User: The target is tellurium resistance protein TerD: MGITLSKGQKVDLTKGNPGLKNILVGLGWDTNKYDGGFDFDLDTAAFLTGASGSVTNDGDFVFYNNLKHTSGAVEHLGDNRTGEGDGDDEQIVVDLSKIPGEISKISFTVTIHDATERRQNFGQVSNSYIRIVDKDTNEELIKYELGEDFSIETAIVVAEIYKHNGEWKFNALGSGFEGGLAALCGNFGINL

The starting minibinder is: QENLTKYERHYYEKLGNRSPEQILLDKKLSILEEMEKTASKKEKKEIKAAMNRILILLAVMDDQ

Co-folded model of the target and the binder:
């Protein structure tokens, strides 16, 4: 049973899917392949936060320089897709049963690497999406397709999963930022 | 064709254009990597935390 969301929608993740533990978070996008400029290099990440909305430790920022959270709950697969040929550009896996009790939110983000130097922004990126797959059954549960609402932004908080009354929910955010990865770090409380 | 990690690819893209601060952080990272090879489990935890800090700083600097 798959649900396609619009920006600002929230849906139950675990309440409608009892026993859900292992999820695959697939992120994808399209860039102009025939542009004579620099290739686009998009990076994805996960930020694990508690009630404050800020990370407690640098290790709660999971990205290409820190692929596995110490809890074992979150692993960034990098450029190593699951081998399914499914179109995702990057994938992050989450074991909901291993998320530490003090963590109540995992936020999924995308940034354009070196965007200022390359004169790139999300106005030049199309068909961006995030999808949630039950990794044990391979069924897609949720898909959120980002709209064409971006222009000068170089970072996006795409979506979050968060704990509410003992259940995990999904929130389609699509919140754009200028300032790339530094802006995301500030948003999630990583002192630079 | 490309077998480099994102870290390696981002590093080589900036090779020769790194600031003195970035060069210092790269050196500190290399020292920590060597220390980790012979560290106890407790020391490894502390070393990995220091390395994570440097890797975040380098990633943000590379993203400017």
């Amino acid at each position: 049973m798959g649900i396609t969301l619009s920006k600002g929608q929230k849906v139950d993740l675990t309440k409608g899917n009892p026993g859900l533990k292992n999820i695959l978070v697939g992120l994808g996008w399209d860039t102009n392949k025939y542009d004579g400029g620099f290739d686009f290099d998009l990076d994805t990440a996960a930020f694990l936060t508690g009630a404050s909305g800020s990370v407690t430790n640098d290790g709660d920022f999971v990205f290409y320089n820190n692929l596995k959270h110490t809890s074992g709950a979150v692993e960034h697969l990098g450029d190593n897709r699951t081998g399914e040929g499914d179109g995702d550009d990057e994938q992050i896996v989450v074991d909901l049963s291993k998320i530490p009790g003090e963590i109540s939110k995992i936020s999924f983000t995308v940034t354009i690497h070196d965007a200022t130097e390359r004169r790139q922004n999300f106005g030049q990126v199309s068909n961006s999406y995030i999808r949630i797959v039950d990794k044990d059954t391979n069924e897609e549960l949720i898909k959120y397709e980002l709209g064409e609402d971006f222009s000068i932004e170089t970072a996006i908080v795409v979506a979050e999963i968060y704990k509410h009354n003992g259940e995990w929910k999904f929130n389609a955010l699509g919140s754009g930022f200028e300032g790339g990865l530094a802006a995301l770090c500030g948003n999630f409380g990583i002192n630079l | 064709q490309e077998n480099l990690t994102k870290y390696e690819r981002h590093y080589y893209e900036k090779l020769g254009n790194r600031s003195p601060e970035q060069i210092l952080l790269d050196k500190k990272l290399s020292i920590l990597e060597e220390m980790e090879k012979t560290a106890s489990k407790k020391e490894k935890k502390e070393i990995k935390a220091a390395m994570n800090r440097i890797l975040i700083l380098l990633a943000v600097m590379d993203d400017q």

Model: All structures and binding effects discussed here are computed predictions, not laboratory measurements.

User: Binder Glu13, in helix 1, hydrogen-bonds to target His113 and forms a salt bridge with Arg118, but lies near the like-charged Asp41. Is the E13P variant affinity-enhancing, affinity-reducing or neutral?

Model: Neutral, by prediction. Pro13 makes no lasting target contact, and binder Tyr7 loses its packing against target Asn65. Glutamate's attractions and repulsion may roughly cancel. The starting design remains the parent, the best design so far, on which the next variant is built.

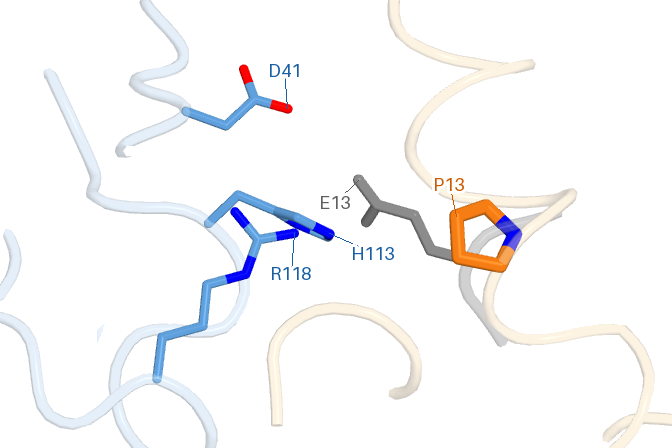
E13P, with the old side chain in gray, the new one in orange, and target Asp41, His113 and Arg118 in blue. Only one of the repeated predictions is pictured each time, with dashes for its possible hydrogen bonds; the text goes by what most predictions agree on, which may be fewer bonds.

User: In helix 3, binder Ile56 rests against target Asp58, Phe61, Phe63 and Ile190, and binder Ala59 against target Phe63 and Tyr64. How does I56Y+A59I change affinity?

Model: It is predicted to lower it sharply. No reliable bound arrangement emerges. Both side chains grow and may overcrowd this largely hydrophobic surface, though their effects cannot be separated.

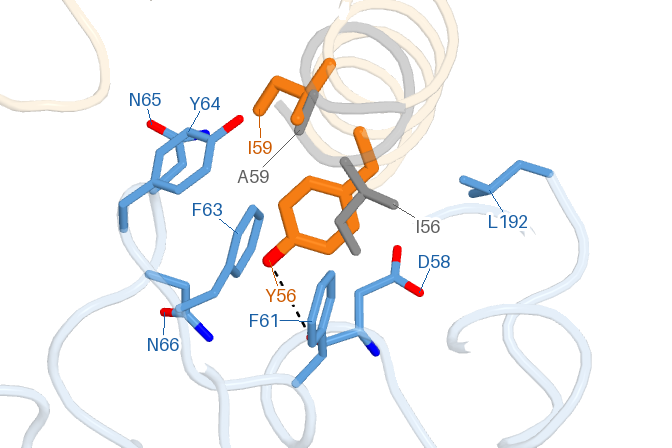
I56Y+A59I, with target residues including Asp58, Phe61, Phe63 and Tyr64.

User: Does A59R alone, replacing the methyl group beside target Phe63 and Tyr64, favour binding or disfavour it?

Model: It strongly disfavours predicted binding, and the binder cannot be placed with confidence. A long, charged side chain probably fits poorly where alanine sits close to aromatic rings.

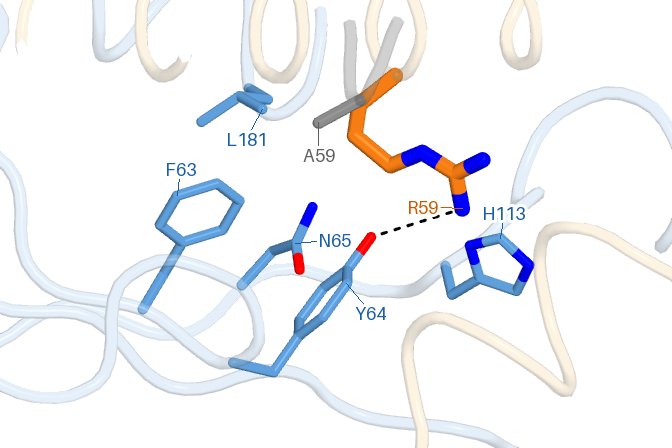
A59R, with target Phe63, Tyr64, Asn65, His113 and Leu181.

User: Binder Lys6 forms salt bridges with target Asp43 and Glu90, hydrogen-bonds to the Leu42 backbone, and touches Tyr64 and Asp79. Binder His10 hydrogen-bonds to target Asp41 and Tyr64 and touches His113. Which binds more tightly, K6I+H10Q or the parent?

Model: The parent, by a wide predicted margin. The variant has no trustworthy docked position. Removing a positive charge from an acidic patch is a plausible cause, but the loss of histidine may also contribute.

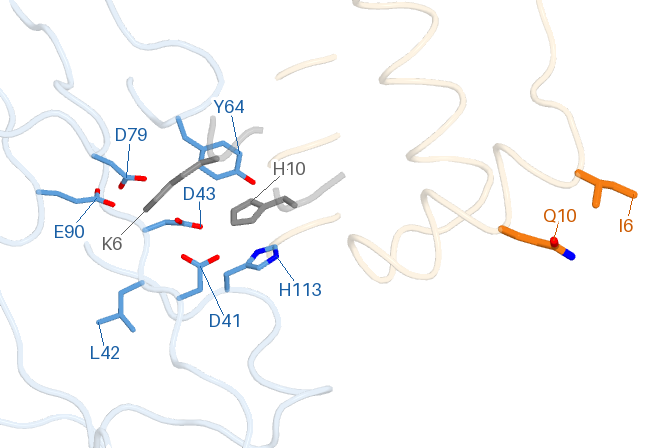
K6I+H10Q laid onto the parent's pose, with target residues including Asp41, Asp43, Tyr64 and Glu90.

User: Binder Arg9 pairs with target Asp41 and Asp79, while binder Val60 nestles against target Leu181, Ala182 and Leu192. How would you classify R9M+V60I?

Model: Affinity-reducing, in the model. Met9 holds no steady contact, whereas Ile60 keeps valine's partners and adds target Cys185. The lost salt bridges may outweigh the added packing, or isoleucine may be too bulky here.

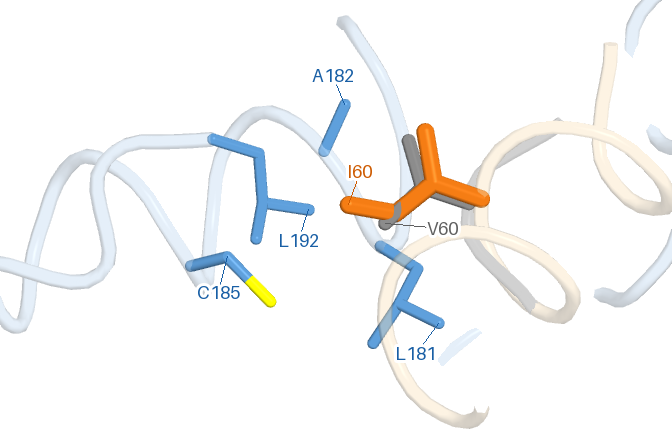
The V60I substitution, with target Leu181, Ala182, Cys185 and Leu192.

User: Binder Tyr7, in helix 1, lies against target Asn65. What does Y7R do to affinity?

Model: It is predicted to raise it. Arg7 packs against both Tyr64 and Asn65 of the target. Nearby, binder Lys6 gains a salt bridge to target Asp41, and binder His10 trades its hydrogen bond with target Tyr64 for one with Asp43. A long, flexible side chain may help helix 1 settle against the acidic patch. Y7R becomes the parent.

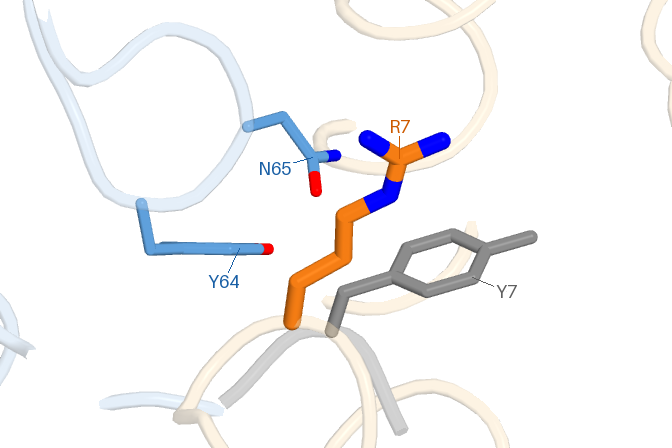
Y7R, with target Tyr64 and Asn65.

User: Binder Leu55 touches target Asn65 and hydrogen-bonds to it through its own backbone, and binder Ala59 now touches just target Phe63. Does L55H+A59L favour binding or disfavour it?

Model: It heavily disfavours it in the prediction. His55 still touches target Asn65 but loses the backbone bond, while Leu59 reaches target Phe63, Tyr64 and Leu181. Binder Lys6 also loses its bridge to target Asp41. Leucine may wedge the surfaces apart despite its added contacts, which would fit the other enlargements at position 59, although His55 could share the blame.

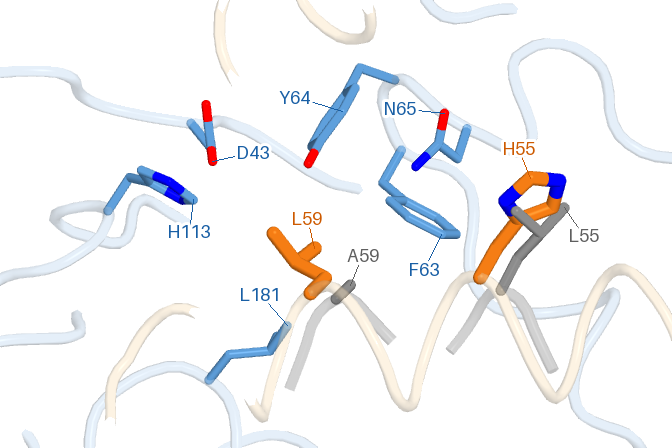
L55H+A59L, with target residues including Phe63, Tyr64, Asn65 and Leu181.

User: Binder Arg7 lies along target Tyr64 and Asn65. Compare R7N with the parent: which binds more tightly?

Model: The parent is expected to. Asn7 hydrogen-bonds to target Asn65 but packs against neither residue. It is probably too short to cover this surface, and the new bond does not appear to compensate.

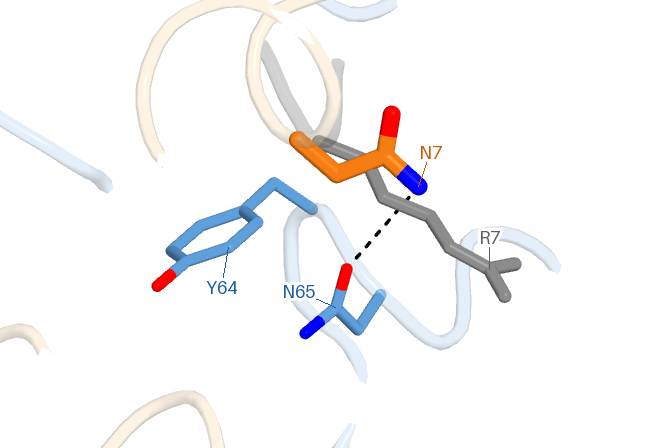
R7N, with target Tyr64 and Asn65.

User: Binder Val60 contacts target Leu181, Ala182 and Leu192, while binder Asp62 only grazes target His113 and Asp114. Classify the V60M+D62N variant.

Model: Strongly affinity-reducing, as computed. Met60 adds target Cys185, and Asn62 stays peripheral. Binder Arg53 gains contact with target Leu192 but loses its hydrogen bond to the Asn191 backbone. The longer methionine may displace helix 3, though the charge removed at position 62 could matter too.

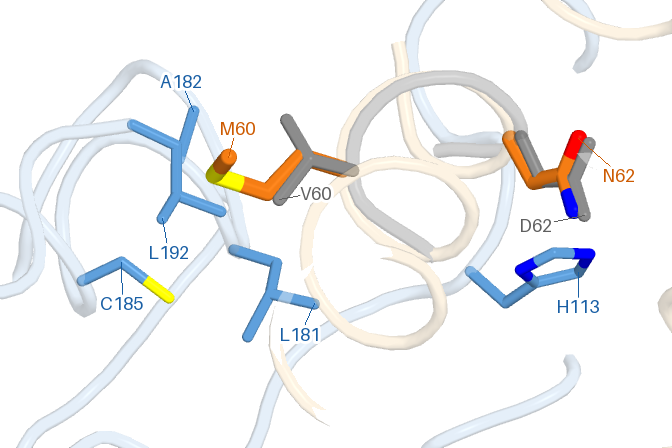
V60M+D62N, with target His113, Leu181, Ala182, Cys185 and Leu192.

User: Binder Lys6 now bridges to target Asp41, Asp43 and Glu90, and binder Arg9 to target Asp41. How does K6L+R9K change affinity?

Model: Predicted affinity falls steeply. Leu6 merely brushes target Asp41 and Arg81, and Lys9 finds no stable partner despite keeping the charge. Binder His10 also loses hold of target Asp43. Leucine cannot replace lysine's salt bridges, a likely explanation, although neither this variant nor K6I+H10Q isolates position 6.

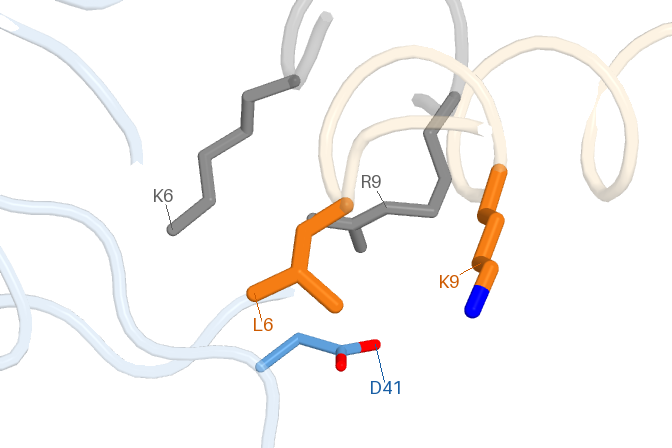
K6L+R9K, with the parent laid onto the new pose and target Asp41 shown.

User: Binder Leu55 meets target Asn65 through packing and a backbone hydrogen bond. Does L55M favour binding or disfavour it?

Model: Neither, the prediction suggests, so the parent stays. Met55 preserves both interactions. A backbone bond needs no particular side chain as long as the helix stays in place, which may explain the tolerance.

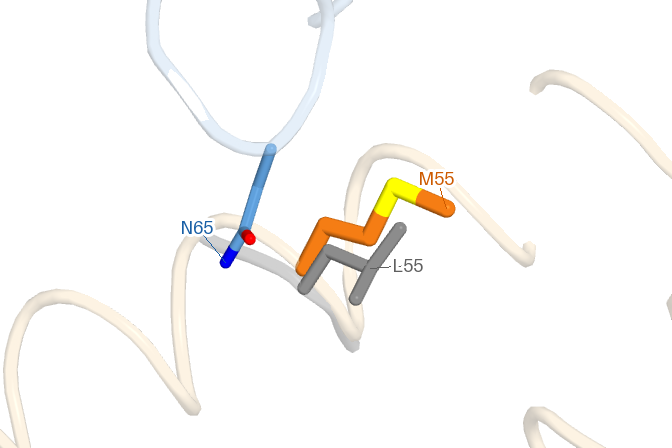
L55M, with target Asn65.

User: Near the end of helix 3, binder Asp63 hydrogen-bonds to target His113 and the backbones of Asp114 and Leu181, though it sits close to the like-charged Asp43. Which binds more tightly, D63P or the parent?

Model: The parent does, in the model. Pro63 simply rests against target Asp114. Its side chain cannot form hydrogen bonds and tends to disturb helices, so this end of the binder probably loses an anchor.

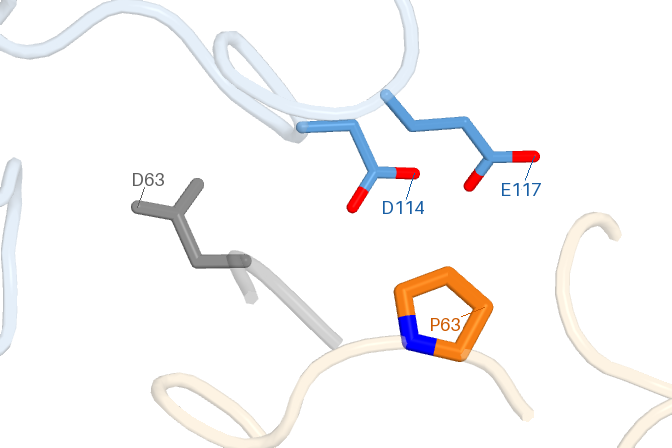
D63P, with the parent laid onto the new pose and target Asp114 and Glu117 shown.

User: Binder Ile56 sits among target Asp58, Phe61, Phe63 and Ile190, and binder Leu57 touches target Leu192. Is I56K+L57Y enhancing, reducing or neutral for affinity?

Model: Greatly reducing, by prediction, with no dependable bound structure to inspect. Burying lysine's charge among hydrophobic residues is probably costly even with target Asp58 nearby. Tyrosine's share of the effect is unknown.

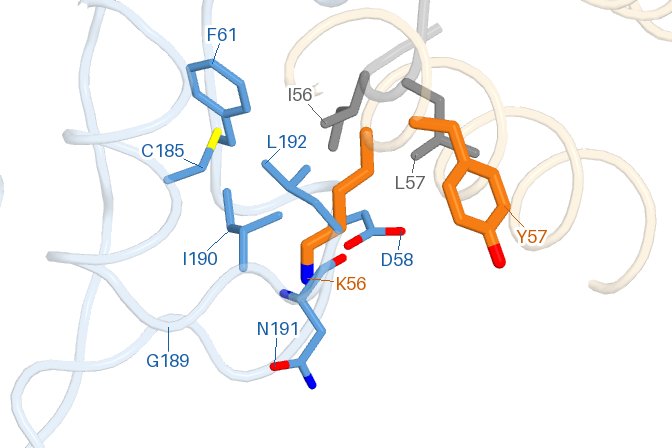
I56K+L57Y laid onto the parent's pose, with target residues including Asp58, Phe61, Ile190 and Leu192.

User: Binder Arg7 and Leu55 both touch target Asn65, and the arginine also reaches target Tyr64. How does R7Q+L55Y change affinity?

Model: It is expected to leave it about unchanged, so neither substitution is kept. Gln7 packs against both target residues and hydrogen-bonds to Asn65, while Tyr55 retains leucine's interactions. Set beside the shorter asparagine, glutamine suggests that reach matters more than charge at position 7, unless Tyr55 is masking a loss.

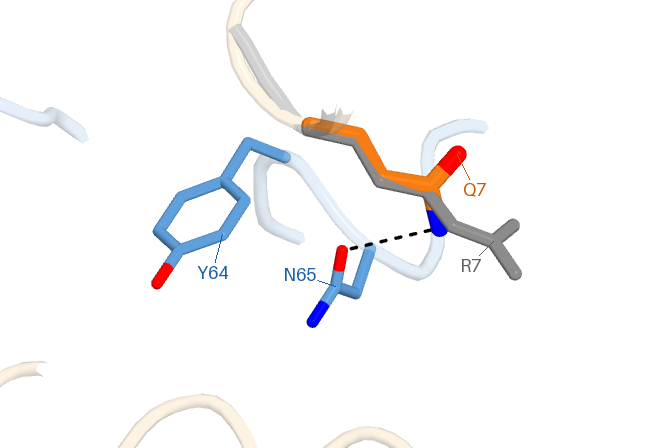
The R7Q substitution, with target Tyr64 and Asn65.

User: Binder Asp63 makes its hydrogen bonds to target His113, Asp114 and Leu181 in acidic surroundings. Does reversing its charge with D63R favour binding or disfavour it?

Model: It disfavours modelled binding. Arg63 forms a salt bridge with target Asp114 but gives up aspartate's hydrogen bonds, and binder Lys14 loses a bridge to target Glu117. Together with D63P, this suggests that a short hydrogen-bond acceptor suits the site better than a complementary charge alone.

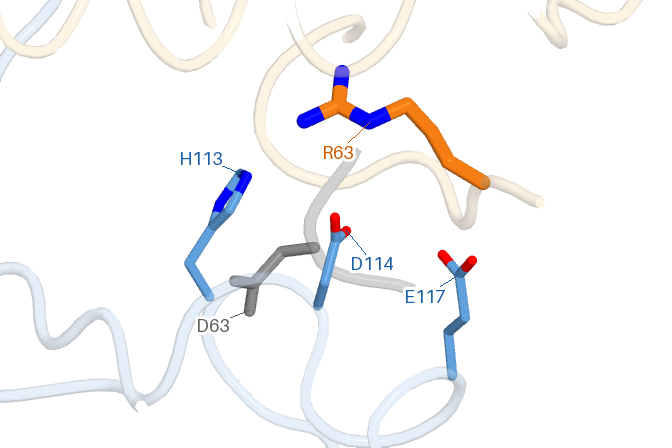
D63R, with the parent laid onto the new pose and target His113, Asp114 and Glu117 shown.

User: Binder Ile56 contacts target Asp58 and Ile190 and the rings of Phe61 and Phe63. Between I56F and the parent, which binds more tightly?

Model: The parent is predicted to, by far. Phe56 keeps target Phe61 and Ile190 but exchanges Asp58 and Phe63 for Cys185 and Leu192. In helix 1, binder His10 loses its hydrogen bonds to target Asp43 and His113, gaining one to Tyr64. The ring seems to shift the wider interface, so shape probably matters here as well as hydrophobicity.

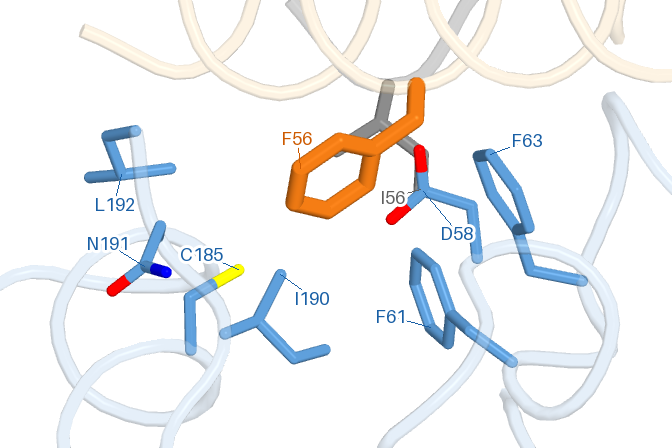
I56F, with target residues including Phe61, Phe63, Cys185, Ile190 and Leu192.

User: Binder His10 hydrogen-bonds to target Asp41, Asp43 and His113 and leans on Tyr64. Binder Asn52, in helix 3, scarcely reaches target Asp58, Gly59 and Asn66. Classify the H10R+N52D variant.

Model: Affinity-enhancing, by prediction, and both substitutions are kept. Arg10 forms salt bridges with target Asp41 and Asp43, hydrogen-bonds to Tyr64 and still packs against Tyr64 and His113. Binder Lys6 gives up its bridge to target Asp41, and binder Asp52 remains at the fringe. Arginine's dependable positive charge probably suits the acidic patch better than a mostly neutral histidine, but neither substitution appears alone, so the credit belongs to the pair.

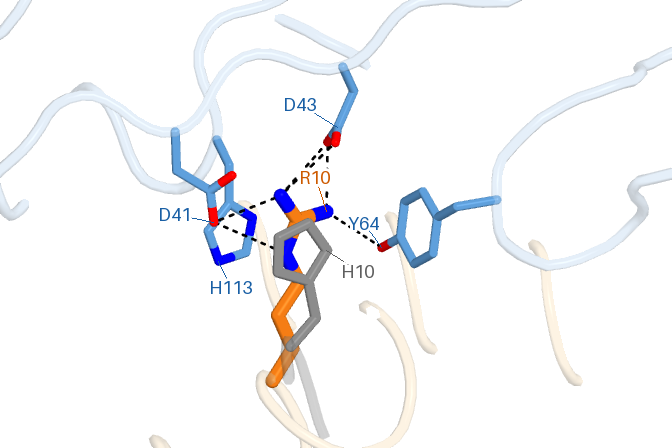
The H10R substitution, with target Asp41, Asp43, Tyr64 and His113.

User: Which design is best overall?

Model: Y7R+H10R+N52D, which has a confidently modelled interface and is predicted to bind far better than the starting design. Its sequence is: QENLTKRERRYYEKLGNRSPEQILLDKKLSILEEMEKTASKKEKKEIKAAMDRILILLAVMDDQ

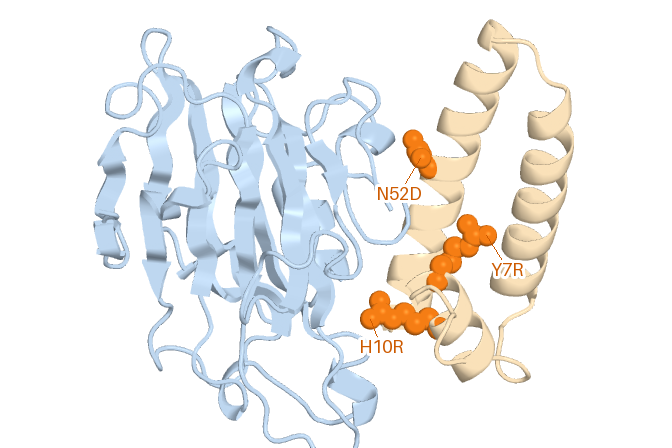
The whole final complex, with the target in pale blue, the binder in pale orange and the side chains that differ from the start as orange spheres.

User: What does this target want from a binder?

Model: On binder helix 1, the predictions favour positive side chains, Lys6, Arg9 and Arg10, facing the patch formed by target Asp41, Asp43 and Glu90. They also favour a long, flexible, polar residue at position 7, beside target Asn65.

On binder helix 3, they favour closely fitting hydrophobic residues: Ile56 against target Phe61, Phe63 and Ile190, a small Ala59 against target Phe63, and Val60 against target Leu181, Ala182 and Leu192. Binder Asp63 appears to secure the helix end through hydrogen bonds to the target backbone. Position 13 tolerates proline, and position 55 accepts methionine or tyrosine, which preserve its backbone bond.

The predictions argue against replacing binder Lys6 or Asp63, and against adding bulk at positions 56, 59 and 60 or positive charge at 56 and 59, although the evidence for positions 6, 9, 10 and 60 comes only from paired substitutions. Along helix 3, they favour a snug fit over a larger side chain that touches more of the target.